# Editing a nanobody against a bacterial YciI family protein

An arginine projects from a helix of the target, a bacterial YciI family protein, and meets two loops of a 126-residue nanobody at once.

The target sequence is: MYLIDISIKSSDLSEAEQAKQLDAHRAWFAKYFQQGNFLLLGPYLDKARAGVIIAQADSREQLEQILAEDIYYPDLADYQIREFKAAMVAENIQQFQGA

The starting nanobody is: EVQLVESGGGLVQPGGSLRLSCAASGFNFSIYGMSWVRQAPGKGLEWIGRIYIFGGTDYNPSLKSLVTISRDNSKNTLYLQMNSLRAEDTATYYCARDDDLGFRPARGDLDGLDYWGQGTTVTVSS

Folding the sequences together gives this model.
């Protein structure tokens, strides 16, 4: 599994153009959440324009193909990726949607 | 331009039920969370709950047993079902677009609500 830390960089684009980019970004994570690659995601509460994704993919190469569909890829956001093993998973994780 | 229009308010008897609707236009409804908020006469705003893009919900604990939020993305419509209504549920009810996955941190239940409808009034009275 993968942890993806995304930080969207500052932009000189107009507010309207930045809103279009964010809508494309929303559509991207909705697509891959529905496909089962993104398992848990949301914005940080303590850092603007940044968020976390817990993802599953068959390889790092597959994950990079998914990231390449994001409007901010490769240079408009910073993507920090760590591969990890899900050693423990709580049965009640879905109760915490919105926590 | 983003527009949110609530409807379905009116007079209802205590113990009754009511379903409110919120028609959305001017944005891609299917990729945004949505919230319901109410304001009783002379009171502050009270967040009712939110619905995420795939139908998960999060409710104000004090209202959880009274309300159900749903959405129909094919009709760009948000719903609030209210049951067992009491006089204290008399309020103006607002829908709001919820930017819970947006650019800025949102810690409070009303934080991240960027566009609001004009509201629909519910009066619970015999």
């Amino acid at each position: 599994m993968y942890l993806i830390d995304i930080s969207i960089k500052s932009s000189d684009l107009s507010e309207a153009e930045q809103a279009k980019q964010l809508d494309a970004h929303r559509a991207w994570f909705a697509k891959y959440f529905q496909q089962g690659n993104f398992l848990l995601l949301g914005p940080y509460l303590d850092k603007a324009r940044a968020g976390v994704i817990i993802a599953q993919a068959d390889s790092r190469e597959q994950l990079e193909q998914i990231l390449a569909e994001d409007i901010y890829y490769p240079d408009l956001a910073d993507y920090q990726i760590r591969e990890f093993k899900a050693a423990m998973v709580a049965e009640n994780i879905q109760q915490f949607q919105g926590a | 331009e983003v527009q949110l229009v609530e409807s379905g308010g009116g007079l209802v008897q205590p113990g009754g039920s009511l379903r409110l609707s919120c028609a959305a236009s001017g944005f891609n409804f299917s990729i945004y969370g949505m919230s319901w908020v109410r304001q009783a006469p002379g009171k502050g705003l009270e967040w009712i709950g939110r619905i995420y893009i795939f139908g998960g919900t999060d409710y104000n604990p004090s209202l959880k047993s009274l309300v159900t939020i749903s959405r129909d993305n094919s009709k760009n419509t948000l719903y609030l079902q209210m049951n067992s209504l009491r006089a204290e549920d008399t309020a103006t009810y607002y829908c709001a677009r919820d930017d819970d996955l947006g650019f800025r941190p949102a810690r409070g239940d009303l934080d991240g609500l960027d566009y609001w409808g004009q509201g629909t009034t519910v009066t619970v009275s015999s």

That arginine, R26, touches the binder's CDR1 loop and forms a salt bridge with D99 in CDR3. Numbering runs sequentially along each chain and follows no antibody scheme. Every structure and outcome here is a computed prediction, with no binding measured. Each round edits the template, meaning the best design so far.

1. In CDR1, I31 lies against target D23, R26 and A27, while Y32 touches D23 and R26 and hydrogen-bonds to D23. What follows from I to W at position 31 with Y to Q at position 32? The design ranks far lower. No reliable pose emerges, so contacts cannot show which edit is responsible.

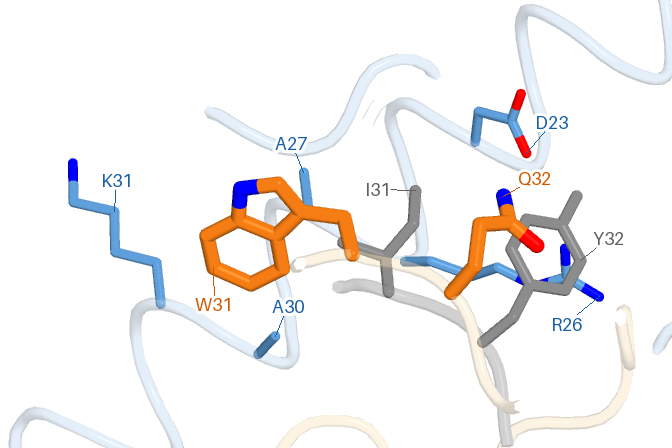
I to W at position 31 and Y to Q at position 32 near target D23, R26 and A27, with old side chains gray, new ones orange and target residues blue. The close-ups each come from a single predicted structure, whose polar contacts are dashed; the discussion ignores those that don't recur across predictions.

2. Can Y to N at position 32, made alone, stand in for the tyrosine against target D23 and R26? It ranks far lower, again without a dependable pose. Asparagine is polar, but probably too short to reach D23 and too small to cover R26.

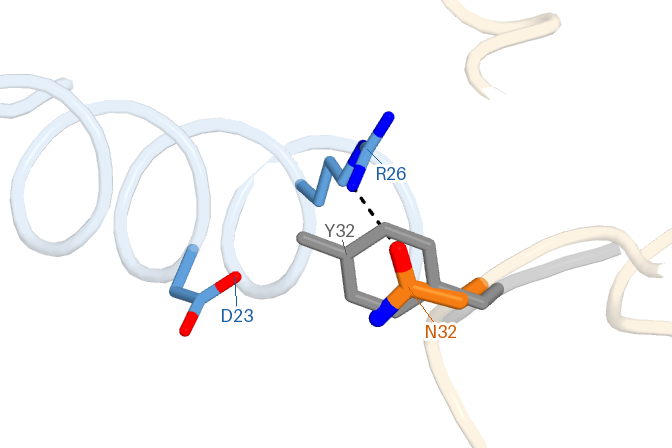
Y to N at position 32, beside target D23 and R26.

3. R107 in CDR3 rests on target L45 and hydrogen-bonds to its backbone. How does R to P at position 107 fare? It ranks lower. Proline still touches L45 but cannot donate a hydrogen bond, and binder P105 slips off L45. These losses likely outweigh a new contact between binder Y52 and target G98.

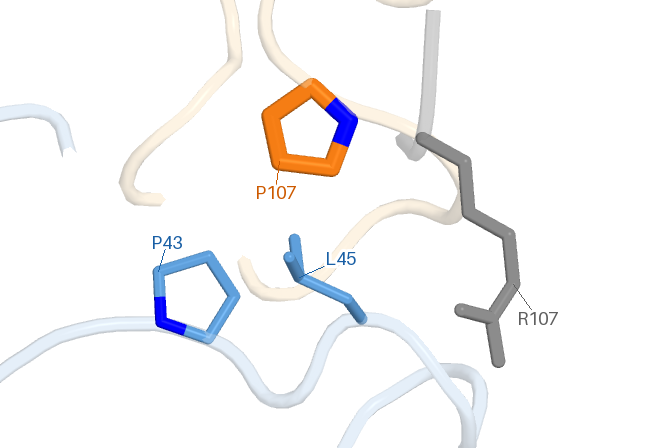
R to P at position 107 near target P43 and L45, with the old binder laid onto the new pose.

4. Glutamine reaches one carbon farther than asparagine. Does Y to Q at position 32 suit the tyrosine's place on target D23 and R26? The result ranks far below the template. Q32 only grazes R26 and loses D23, suggesting that an amide cannot replace a ring tipped with a hydroxyl.

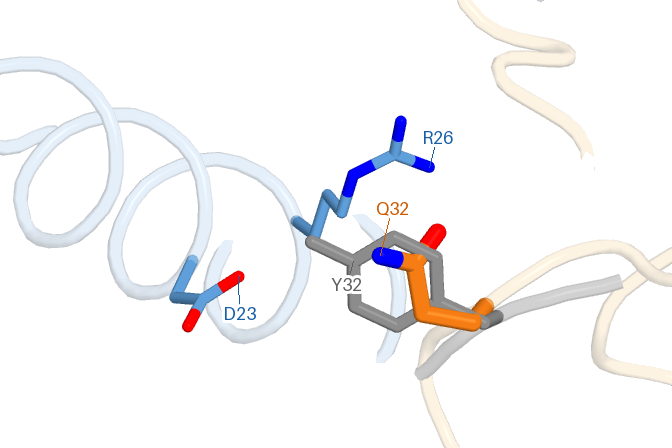
Y to Q at position 32, with target D23 and R26.

5. L101 in CDR3 sits against target F29 and P43. What does L to F at position 101 do? The design ranks higher and becomes the template. F101 keeps both contacts and adds target L41 and G42. The broad ring probably covers this nonpolar patch more fully, with the glycine leaving it room to approach the strand.

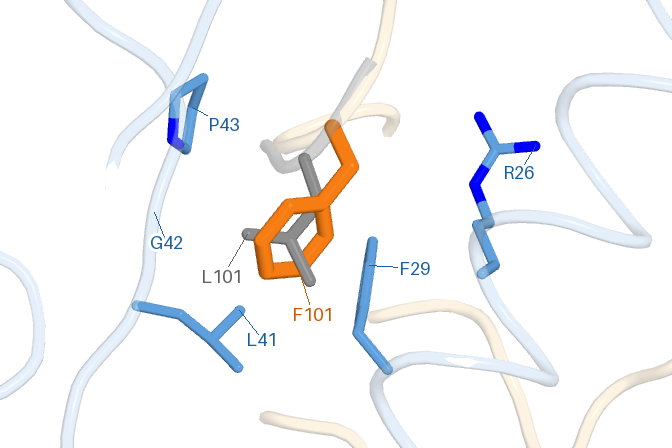
L to F at position 101, among target F29, L41, G42 and P43.

6. Binder I31 now touches target D23 and R26, and G56 in CDR2 just brushes target Q97. What about I to Y at position 31 with G to H at position 56? Together they rank far lower. Y31 touches R26 and A27, with a backbone hydrogen bond to R26, and H56 leans on Q97. These contacts do not explain the drop, which could come from either edit.

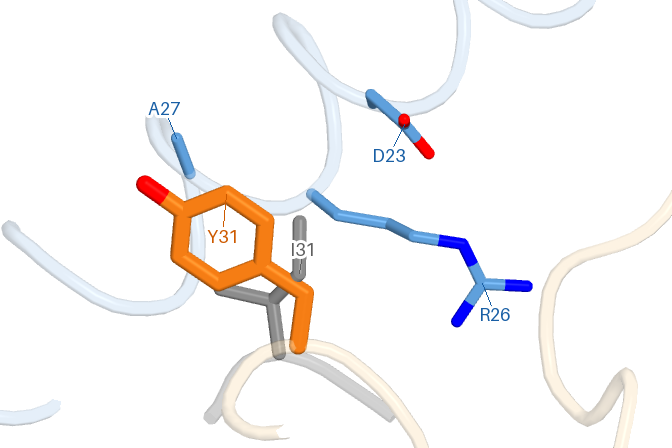
I to Y at position 31, near target D23, R26 and A27.

7. Unlike I31 on target D23 and R26, binder R104 has no lasting partner on the target. How does I to L at position 31 perform with R to I at position 104? This pair ranks higher, and both edits enter the template. L31 lies on R26 and A27, while I104 makes no steady contact either. Leucine may fit the helix better, but its effect cannot be separated from that of I104.

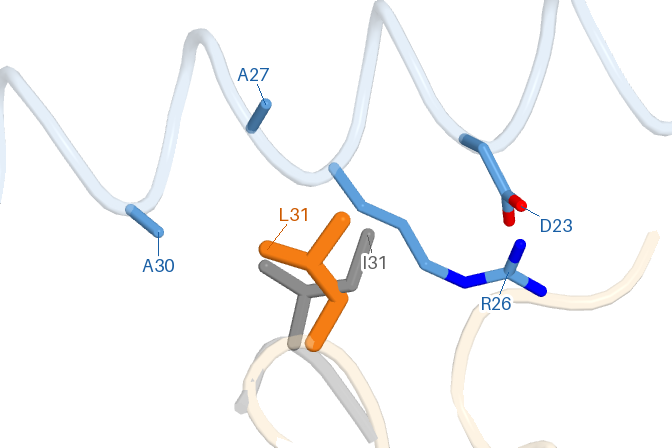
I to L at position 31, beside target D23, R26 and A27.

8. F103 in CDR3 nestles against target I8, L22 and R49, and its backbone hydrogen-bonds to that of R49. What happens with F to S at position 103? The variant ranks lower. Serine only skims target A48 and R49, the backbone bond shifts to binder G102, and binder R107 loses its bond to L45. New contacts with target G98 apparently cannot repay the lost hydrophobic packing.

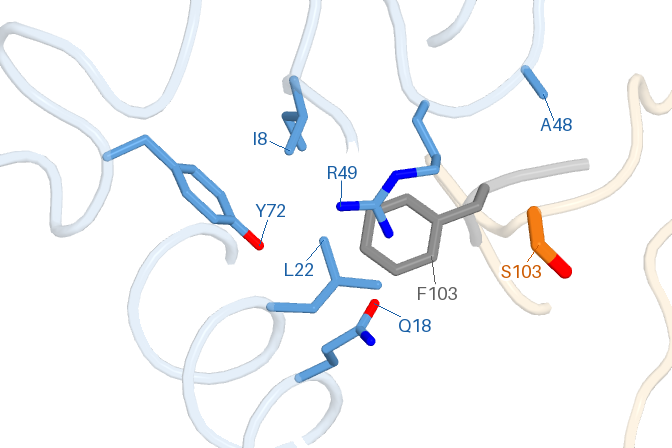
F to S at position 103, with target I8, L22, A48 and R49.

9. Y52 in CDR2 lies on target Q97, and G102 in CDR3 lightly touches target L22 and R26. Where does Y to Q at position 52 with G to D at position 102 rank? Far lower, and with no trustworthy pose. Aspartate might crowd or strain the loop, or the missing ring at 52 might be the cause.

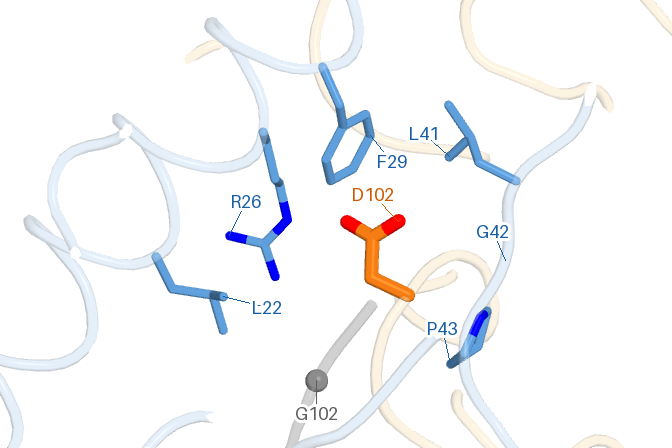
G to D at position 102 near target L22 and R26, with the variant laid onto the earlier design's pose.

10. Binder Y32 now hydrogen-bonds to both target D23 and R26, while F103 contacts target I8, L22 and R49. What comes of Y to L at position 32 plus F to Y at position 103? The combination ranks far lower. L32 keeps only packing against R26, Y103 only packing against R49, and binder R107 loses its bond to L45. Removing a hydroxyl from a polar site and adding one to a greasy site may both be costly.

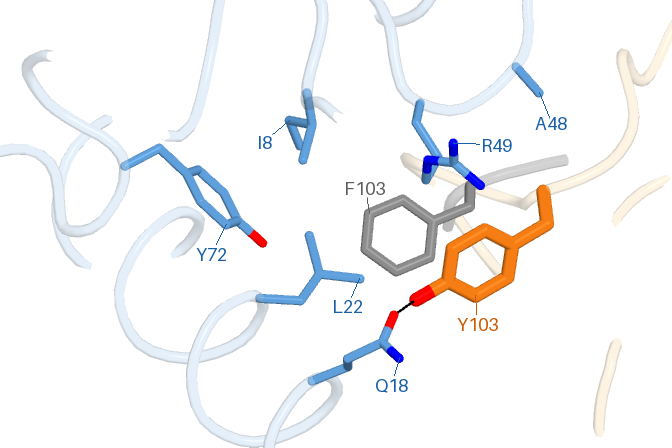
F to Y at position 103, near target I8, L22 and R49.

11. The ring of binder Y52 rests on target Q97. How does Y to N at position 52 compare? It ranks far lower. N52 hydrogen-bonds to Q97, but contacts shift elsewhere, and binder Y32 loses its packing on D23 and its bond to R26. The ring may help seat the whole nanobody in a way that one hydrogen bond cannot.

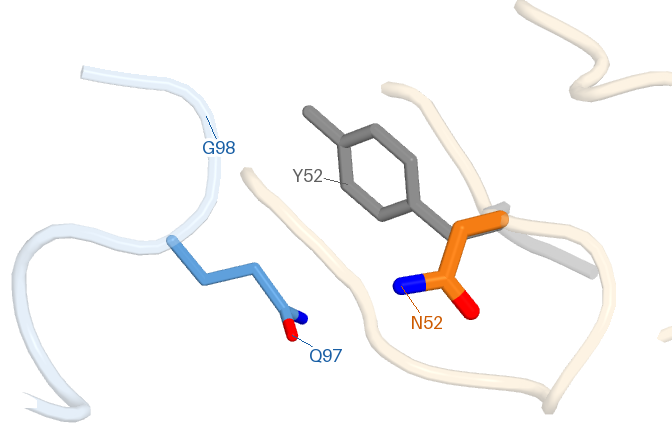
Y to N at position 52, beside target Q97 and G98.

12. What if the same tyrosine on target Q97 sheds only its hydroxyl, through Y to F at position 52? The design ranks about level with the template, which keeps Y52. F52 touches both Q97 and G98. Taken with the previous round, this suggests that the ring matters more here than the hydroxyl.

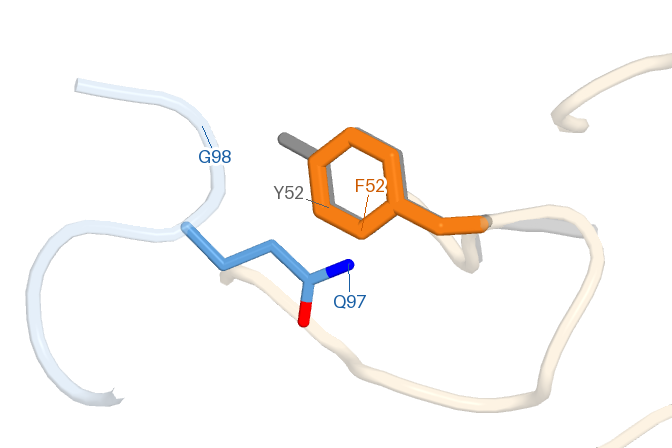
Y to F at position 52, with target Q97 and G98.

13. D58 in CDR2 makes only glancing contact with target G98. Does D to N at position 58 make a difference? It ranks higher and is carried forward. N58 hydrogen-bonds to the backbone of target Q97. The likely reason is that its amide can donate to a backbone carbonyl, which a charged aspartate cannot do.

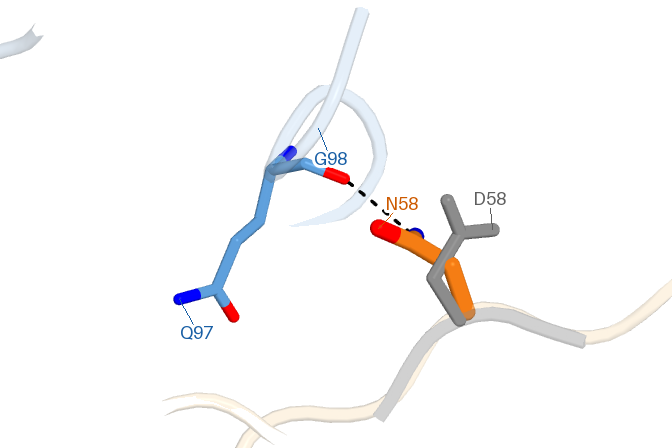
D to N at position 58, near target Q97 and G98.

14. Binder L31 lies against target R26 and A27. What is the effect of L to W at position 31? The edit ranks far lower. Tryptophan touches the same two residues, but binder Y32 loses its packing on D23 and F101 loses target G42. The bulky indole probably nudges the nanobody out of its close fit.

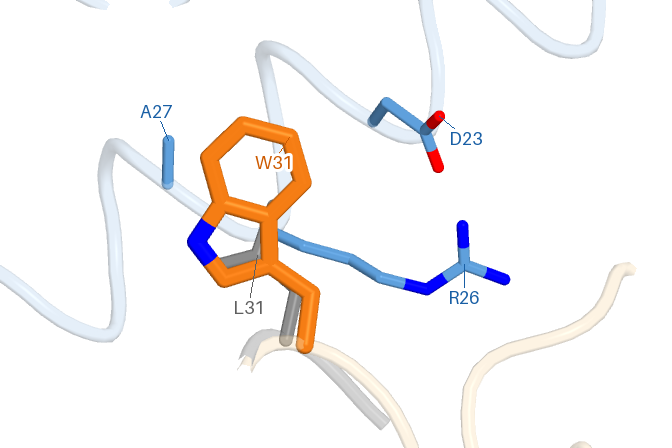
L to W at position 31, beside target D23, R26 and A27.

15. Binder F103 touches target I8 and L22 as well as the positively charged R49. How does F to D at position 103 turn out? It ranks below the template. D103 forms a salt bridge with R49 but leaves I8 and L22, and binder F101 loses target L41. As with serine, the backbone bond moves to binder G102. Charge pairing seems worth less here than nonpolar packing.

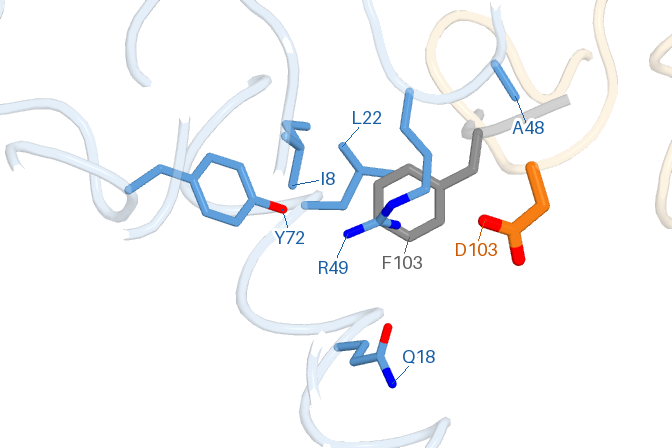
F to D at position 103, with target I8, L22 and R49.

16. In the template, L31 covers target R26 and A27, and Y32 bonds to target D23 and R26. What do L to R at position 31 and Y to W at position 32 yield? A design that ranks far lower. R31 touches A27 and makes a backbone hydrogen bond to R26, while W32 lies on L22 and R26 without the tyrosine's bonds. Binder N58, F101 and R107 each lose a contact too, suggesting a wider shift that either edit could cause.

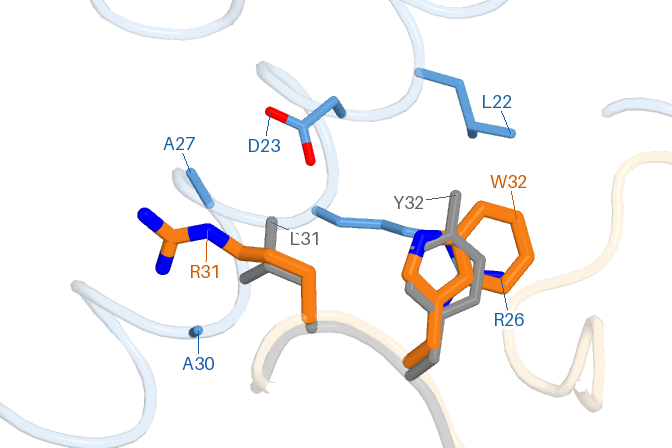
L to R at position 31 and Y to W at position 32, near target L22, D23, R26 and A27.

17. Binder Y32 hydrogen-bonds to target D23 and R26, and N58 to the backbone of target Q97. How do Y to M at position 32 and N to I at position 58 fare together? They rank lower. M32 touches R26, I58 touches Q97 and G98, and binder F101 loses target G42. Both edits trade hydrogen bonds for plain packing, a plausible cost whose shares are unknown.

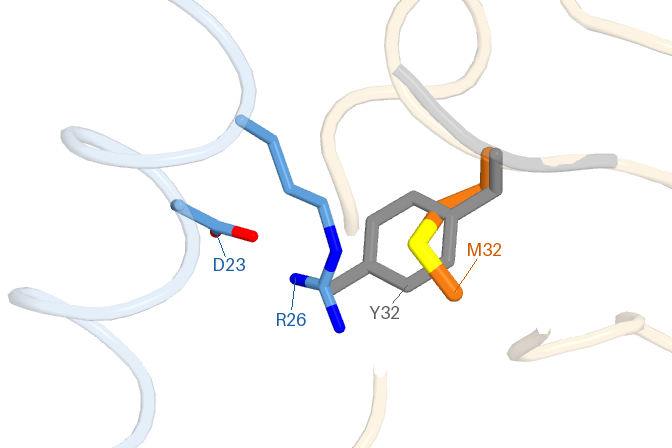
Y to M at position 32, beside target D23 and R26.

The best design is the template from round 13, which ranks far higher than the start and has a confidently predicted interface. It carries I to L at position 31, D to N at position 58, L to F at position 101 and R to I at position 104.

Its sequence is: EVQLVESGGGLVQPGGSLRLSCAASGFNFSLYGMSWVRQAPGKGLEWIGRIYIFGGTNYNPSLKSLVTISRDNSKNTLYLQMNSLRAEDTATYYCARDDDFGFIPARGDLDGLDYWGQGTTVTVSS

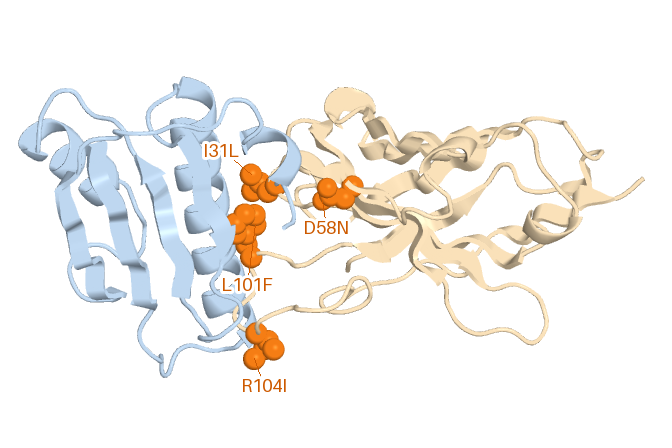
The whole final complex, with the target pale blue, the binder pale orange and side chains that differ from the start as orange spheres.

Along the target's helix, the predictions favor tyrosine at binder position 32, bonding to D23 and R26, beside a medium-sized aliphatic residue such as leucine at 31. In CDR3 they favor phenylalanine at 101 for target F29, L41, G42 and P43, phenylalanine at 103 for target I8, L22 and R49, and arginine at 107 for the L45 backbone. Near target Q97, they favor an aromatic ring at 52 and a hydrogen bond donor such as asparagine at 58. Binder D99 pairs with R26 and F54 covers target A30, F33 and Q34, though no round tests either. The modelled results argue against tryptophan at 31, replacing the tyrosine at 32, proline at 107, and swapping the rings at 52 or 103 for small polar side chains, even when those gain a hydrogen bond or salt bridge.